Researcher: The target is a DUF2634 domain-containing protein from Clostridium, possibly just one domain: MSIDLLFAKDLKLNYSGDIVLVTQVESKRQSIVLRLKTRKGSNMFHPDYGNDLYSMISDNITELWLKKAMSYVKECIEQDDTVIVKSIDSSFENEKRTVNFYIKYYLSEYGIEDSLDWGEEIG

The starting design is an 80-residue minibinder: SEQLNQDYLATLVQIQANDEAGGPEGRKRVRENIKLLKRIIRAYKKALKGKISPGEKTRLELYVVVGERIIAMAEAKLAQ

Predicted complex (target, then binder):
């Protein structure tokens, strides 16, 4: 659903829904980033929580590596069943040994598409 | 910046709280909140015209649209 559809829905003077929407979308972004930053297995109470990317951090960075990394990022994000990944693009910054991800996703709870930039230093 | 984004979100919450409080003081504070929110939105619009990452662009586009809608609602209510 586009952002224009959000504002075609209801013309009543009502702050509450708009504030809840913005704060909940921001909270979801923060939750996604936290999950991506967490090594899977590092939380003994929730061992499946987190990202498998960190199992690859000492490997050589190749096209295959980037494809595997994007798959792990998608799997991590979709552990939250209210988030559907639509696309991921990645790039590697040689000087800083940083992989960057450009992630588009759909938030089923709010009926909107959102996106996130996330990077991680490798090696 | 993350501080600017935090200020944006806080200002929205303050508009609702000050509007609910009402009276001359509540209305005065809503006007002050609107001035601040307009400055923040102006900064966002400047950032959107420059180089910006796709994720930040998505965030700021939502913030501008919601912010302008809230300003319009608050200004309409103050005019009553």
């Amino acid at each position: 659903m586009s952002i224009d559809l959000l504002f075609a829905k209801d013309l009543k003077l009502n702050y509450s829904g708009d504030i809840v929407l913005v704060t909940q979308v921001e909270s979801k972004r923060q939750s996604i980033v936290l999950r991506l930053k967490t090594r899977k297995g590092s939380n003994m109470f929730h061992p499946d929580y987190g990202n498998d990317l960190y199992s690859m951090i000492s490997d050589n960075i190749t096209e295959l590596w980037l494809k595997k990394a994007m798959s792990y990022v998608k799997e991590c994000i979709e552990q939250d069943d209210t988030v559907i990944v639509k696309s991921i693009d990645s790039s590697f910054e040689n000087e800083k040994r940083t992989v960057n991800f450009y992630i588009k996703y759909y938030l089923s709870e709010y009926g909107i598409e959102d996106s996130l930039d996330w990077g991680e230093e490798i090696g | 910046s993350e501080q600017l984004n935090q200020d944006y979100l806080a200002t929205l919450v303050q508009i609702q709280a000050n509007d609910e409080a009402g009276g001359p003081e509540g209305r005065k504070r809503v006007r002050e909140n609107i001035k601040l929110l307009k400055r923040i939105i102006r900064a966002y619009k400047k950032a959107l015209k420059g180089k910006i990452s796709p994720g930040e662009k998505t965030r700021l586009e939502l913030y501008v649209v919601v912010g302008e809608r809230i300003i319009a609602m608050a200004e309409a209510k103050l005019a009553q």

How does it sit?

Modeller: All structures and outcomes here are computed predictions, not assay results. The binder's third helix runs along the target's Phe7, Tyr15, Asp18, Val22 and Glu26, with its beginning against the strand at Asp114 to Asp117. The binder's first helix covers the target's Tyr15 and Ile19.

Researcher: Each step mutates the parent sequence, the best binder so far. First is arginine 59 to tyrosine. The arginine pairs with target Glu26 and lies against Arg29. What is the net effect on binding?

Modeller: A predicted net loss, with no reliable pose. Tyrosine cannot keep the salt bridge, which probably matters.

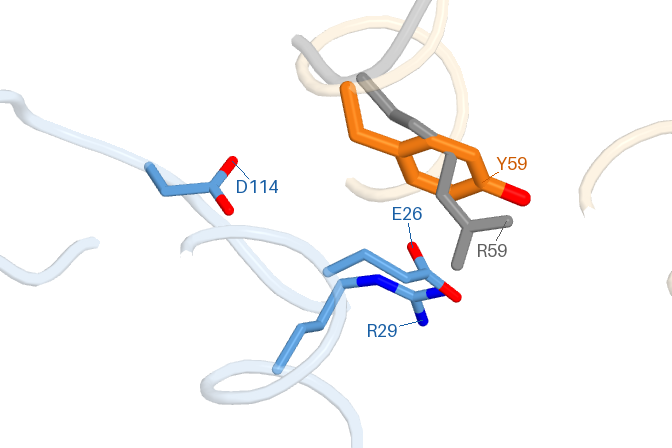
Arginine 59 to tyrosine near target Glu26, Arg29 and Asp114, with the old side chain gray, the new orange and target residues blue. In every panel, a dashed line is a polar contact in that particular model; only those that persist from model to model count as bonds in the text.

Researcher: Arg69 forms a salt bridge with target Asp18 and hydrogen-bonds to Asp10's backbone. Would arginine 69 to tryptophan tighten or loosen the grip?

Modeller: Loosen it greatly, the predictions say, leaving the placement uncertain. A bulky, neutral ring seems ill suited to this acidic patch.

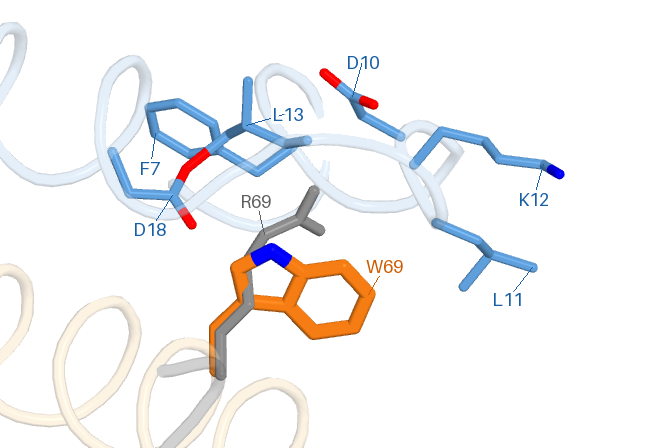
Arginine 69 to tryptophan near target Phe7, Asp10 and Asp18.

Researcher: Take serine 53 to alanine, arginine 69 to histidine and alanine 74 to methionine. Ser53 hydrogen-bonds to target Asp117, Arg69 pairs with Asp18, and Ala74 touches Tyr15. Is binding preserved?

Modeller: No, predicted binding falls sharply, and no dependable pose emerges. Removing polar partners of the aspartates may contribute, but the mutations can't be separated.

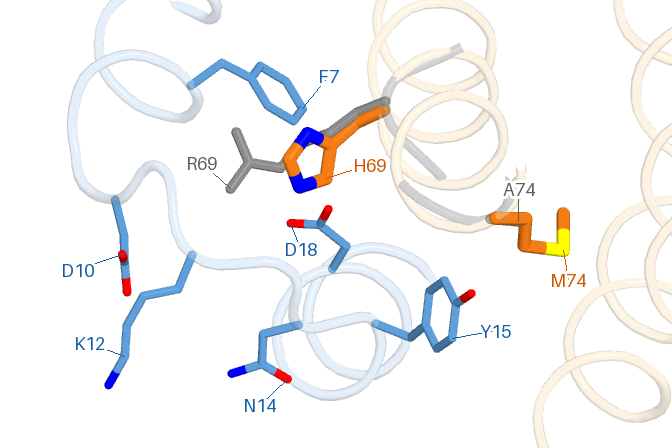
Arginine 69 to histidine and alanine 74 to methionine, overlaid on the parent's pose near target Asp10, Tyr15 and Asp18.

Researcher: Any penalty from valine 66 to leucine, isoleucine 70 to valine and alanine 74 to valine? Between them, the originals cover target Phe7, Tyr15, Asp18, Ile19 and Val22.

Modeller: Yes, a predicted penalty, and the pose is unsettled. All remain hydrophobic, so shape may be the issue.

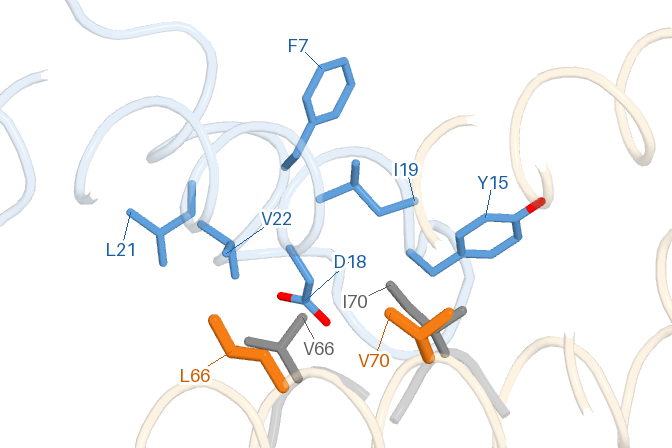
Valine 66 to leucine and isoleucine 70 to valine near target Phe7, Tyr15, Ile19 and Val22.

Researcher: What comes of threonine 58 to serine, valine 66 to isoleucine and methionine 73 to lysine? Thr58 meets target Asp114 and Ser115; Val66 meets Phe7, Asp18 and Val22; Met73 meets Asn14 and Tyr15.

Modeller: A large predicted gain, making this the parent sequence. Ser58 hydrogen-bonds to target Asp114 and Ser115's backbone, and Ile66 rests on Asp18 and Val22. Lys73 lies along Leu13 and Tyr15 and forms a salt bridge with Asp18. The binder's Asp19 also gains a hydrogen bond to Tyr15. Better polar pairing is plausible, though no single mutation can be credited.

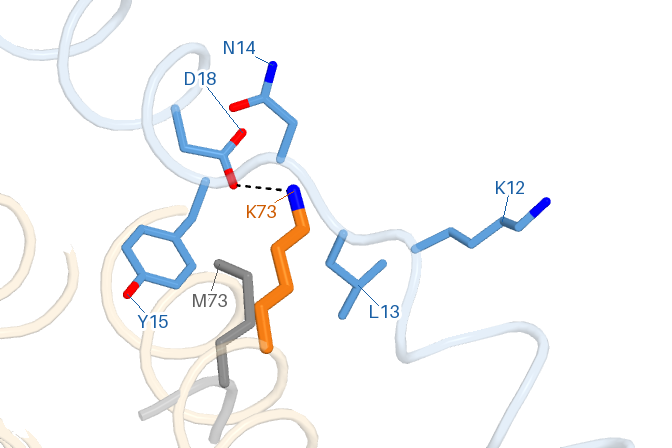
Methionine 73 to lysine near target Leu13, Tyr15 and Asp18.

Researcher: Would aspartate 19 to tryptophan, at that contact with target Tyr15, tighten or loosen things?

Modeller: Loosen them considerably in the model, with no trustworthy pose. The ring probably cannot reproduce aspartate's hydrogen bond and may crowd the tyrosine.

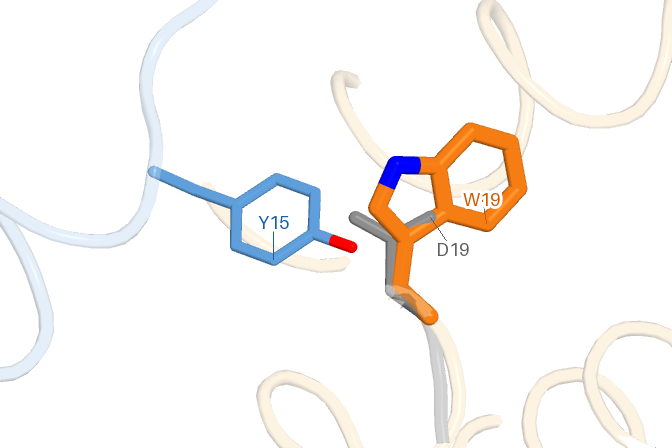
Aspartate 19 to tryptophan, overlaid on the parent's pose beside target Tyr15.

Researcher: Gly55's backbone hydrogen-bonds to target Asp117. Does binding survive glycine 55 to glutamate?

Modeller: It is predicted to weaken. Glu55 contacts target Arg29 and Ser115 to Asp117, but brings negative charge close to Asp117, a likely cost. The binder's Asp19 also loses its hydrogen bond.

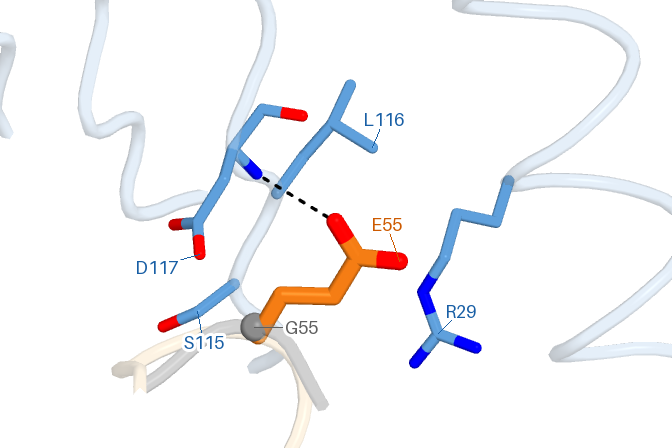
Glycine 55 to glutamate near target Arg29, Ser115, Leu116 and Asp117.

Researcher: Leu12 rests on target Ile19. Any penalty from leucine 12 to phenylalanine?

Modeller: Yes, a heavy predicted one. Phe12 still touches Ile19, so the contacts don't explain it.

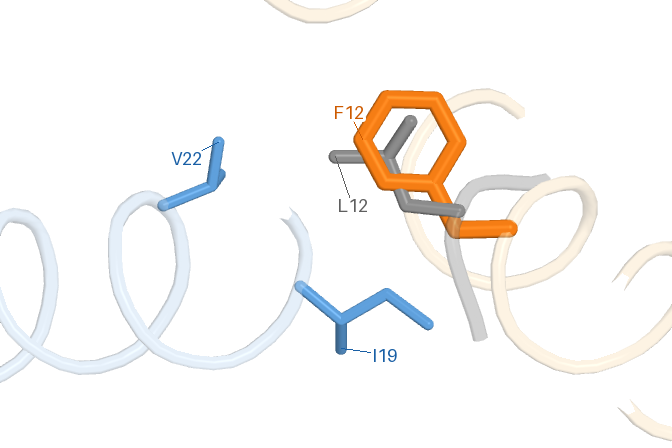
Leucine 12 to phenylalanine near target Ile19 and Val22.

Researcher: Consider aspartate 19 to methionine, proline 54 to asparagine and arginine 59 to histidine. The originals engage target Tyr15, Tyr102 and Glu26, respectively. The net effect?

Modeller: A large predicted loss, without a clear pose. Giving up the hydrogen bond, the proline's packing or the salt bridge could each contribute.

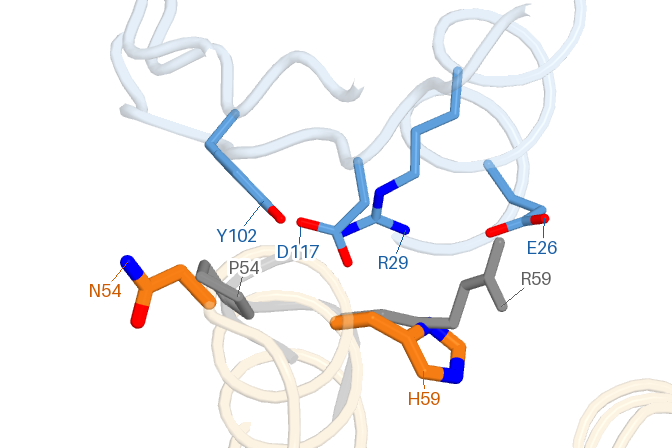
Arginine 59 to histidine and proline 54 to asparagine, overlaid on the parent's pose near target Glu26, Arg29 and Tyr102.

Researcher: Lys73 contacts target Leu13, Tyr15 and Asp18. Tighter or looser with lysine 73 to tryptophan?

Modeller: Much looser, by prediction, and the binder has no secure placement. Tryptophan presumably sacrifices the pairing with Asp18 while adding awkward bulk.

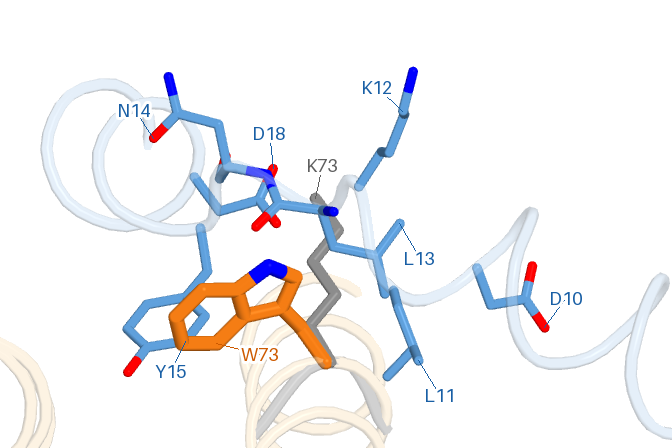
Lysine 73 to tryptophan, overlaid on the parent's pose near target Leu13, Tyr15 and Asp18.

Researcher: Gln16 lies against target Ile19. Is binding preserved with glutamine 16 to histidine?

Modeller: No, computed binding drops steeply. His16 only grazes target Ser16 and Ile19, although the binder's Leu12 now reaches Val22. Perhaps the ring follows this surface less well than flexible glutamine.

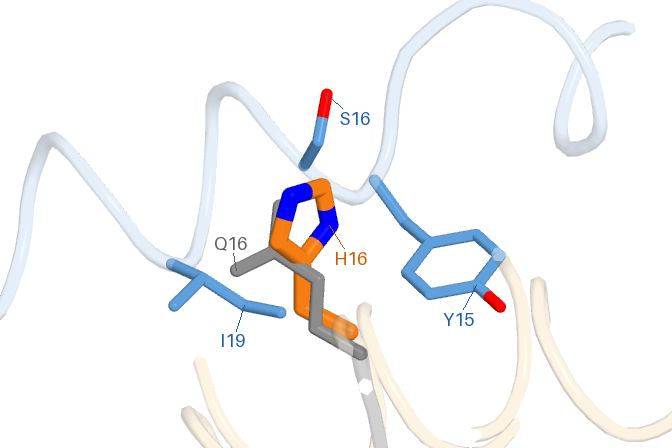
Glutamine 16 to histidine near target Tyr15, Ser16 and Ile19.

Researcher: Ile70 sits on target Tyr15, Asp18 and Ile19. Any cost to isoleucine 70 to leucine?

Modeller: Yes, a large predicted cost. Leu70 keeps only Tyr15, while the binder's Asp19 loses its hydrogen bond and Arg69 its salt bridge to Asp18. Isoleucine's exact shape appears to seat the helix.

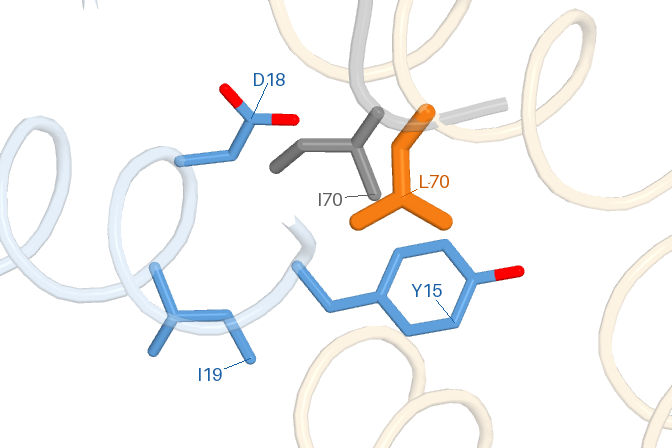
Isoleucine 70 to leucine near target Tyr15, Asp18 and Ile19.

Researcher: What about aspartate 19 to methionine, glutamate 56 to leucine and alanine 74 to methionine? Asp19 hydrogen-bonds to target Tyr15, while Glu56 just brushes Asp117 and Ala74 brushes Tyr15.

Modeller: A large net loss in predicted binding. Both methionines lie against Tyr15, and Leu56's backbone bonds to Asp117. The binder's Gln16 and Arg69 gain polar contacts too. The missing hydrogen bond to Tyr15 is a suspect, but it isn't isolated.

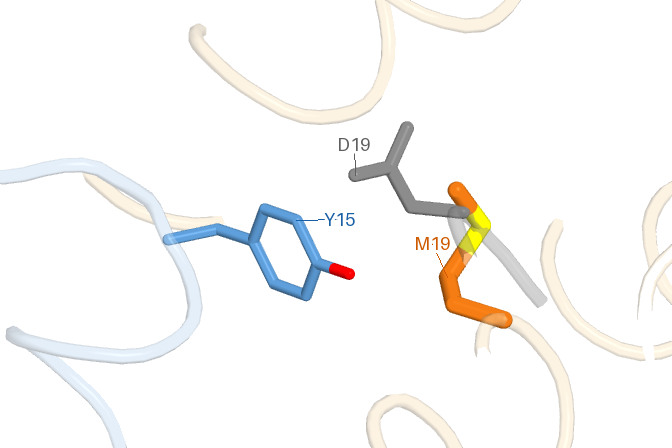
Aspartate 19 to methionine beside target Tyr15.

Researcher: Would arginine 69 to histidine alone, at the salt bridge with target Asp18, tighten or loosen the grip?

Modeller: The modelled grip is far looser. His69 touches target Phe7 instead, although the binder's Lys73 picks up Asp10. Shorter and mostly neutral, histidine apparently lacks the reach and charge needed here.

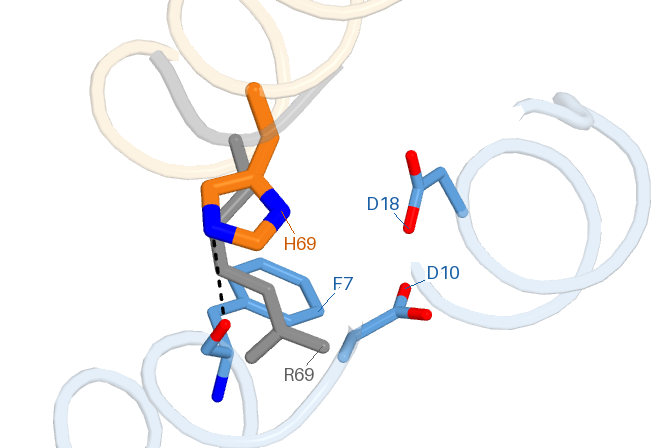
Arginine 69 to histidine near target Phe7, Asp10 and Asp18.

Researcher: Does binding hold with leucine 12 to isoleucine, proline 54 to lysine and alanine 79 to leucine? Leu12 touches target Ile19, Pro54 touches Tyr102, and Ala79 has no lasting contact.

Modeller: No, it is predicted to be much reduced. Ile12 adds target Val22, Lys54 keeps Tyr102, and Leu79 stays clear. The binder's Ser58 loses Ser115, and Asp19 stops packing against Tyr15, suggesting a shifted fit.

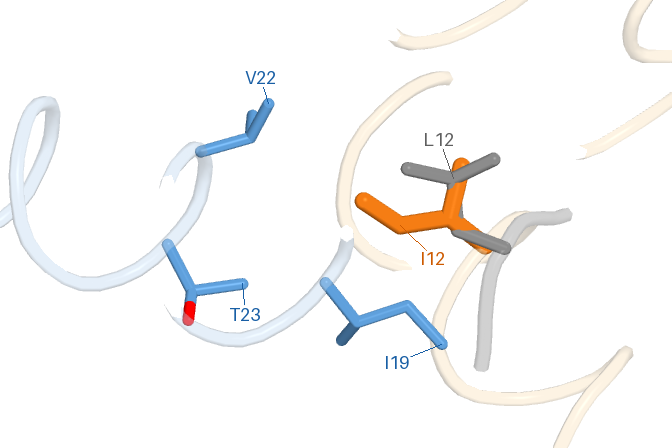
Leucine 12 to isoleucine near target Ile19, Val22 and Thr23.

Researcher: Any penalty from glycine 55 to asparagine, isoleucine 66 to methionine and lysine 73 to leucine? Gly55 bonds to target Asp117, Ile66 covers Asp18 and Val22, and Lys73 pairs with Asp18.

Modeller: Yes, a severe predicted penalty. Asn55 hydrogen-bonds along the target's strand and Met66 adds Phe7, but Leu73 keeps only Tyr15, and Ser58 loses its hydrogen bonds. Those losses may outweigh the additions.

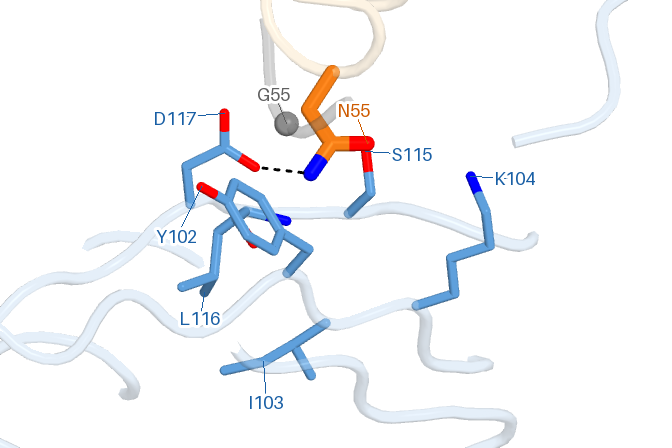
Glycine 55 to asparagine near target Ser115, Leu116 and Asp117.

Researcher: Leu9 skims target Val22, Thr23 and Glu26. What is the net effect of leucine 9 to phenylalanine?

Modeller: A predicted gain, so it joins the parent sequence. Phe9 settles against those residues, and the binder's Gly55 gains a backbone hydrogen bond to target Arg29. The larger ring probably fills space that leucine left open.

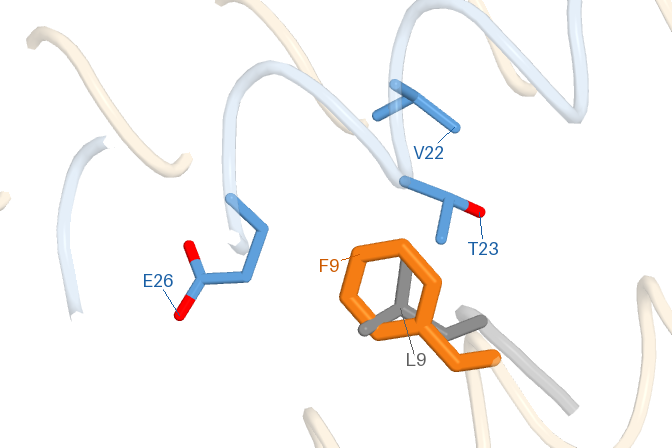
Leucine 9 to phenylalanine near target Val22, Thr23 and Glu26.

Researcher: Which design is best overall?

Modeller: The one carrying Phe9, Ser58, Ile66 and Lys73. It is predicted to bind far better than the start, with a confidently modelled interface: SEQLNQDYFATLVQIQANDEAGGPEGRKRVRENIKLLKRIIRAYKKALKGKISPGEKSRLELYVVIGERIIAKAEAKLAQ

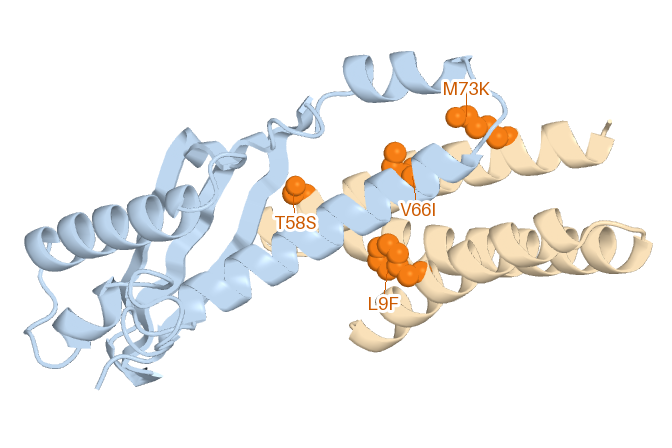
The final complex, with the target pale blue, the binder pale orange and the side chains changed from the start as orange spheres.

Researcher: What does this target want from a binder?

Modeller: The predictions favor long, positive side chains facing its acidic residues: Arg69 and Lys73 at target Asp18, and Arg59 at Glu26. Its Tyr15, Ile19 and Val22 surface suits closely fitted hydrophobic residues, notably the binder's Phe9, Leu12 and Ile70, edged by Gln16 and a hydrogen-bonding Asp19. Against the target's strand, they favor a small Gly55. Ser58 and Ile66 fit too, though their individual contributions are unknown.

They disfavor trading those charged residues for rings, putting negative charge beside target Asp117, and enlarging residues already in contact, as at binder positions 12 and 19. Added bulk helps on its own only at position 9, where the original contact is loose.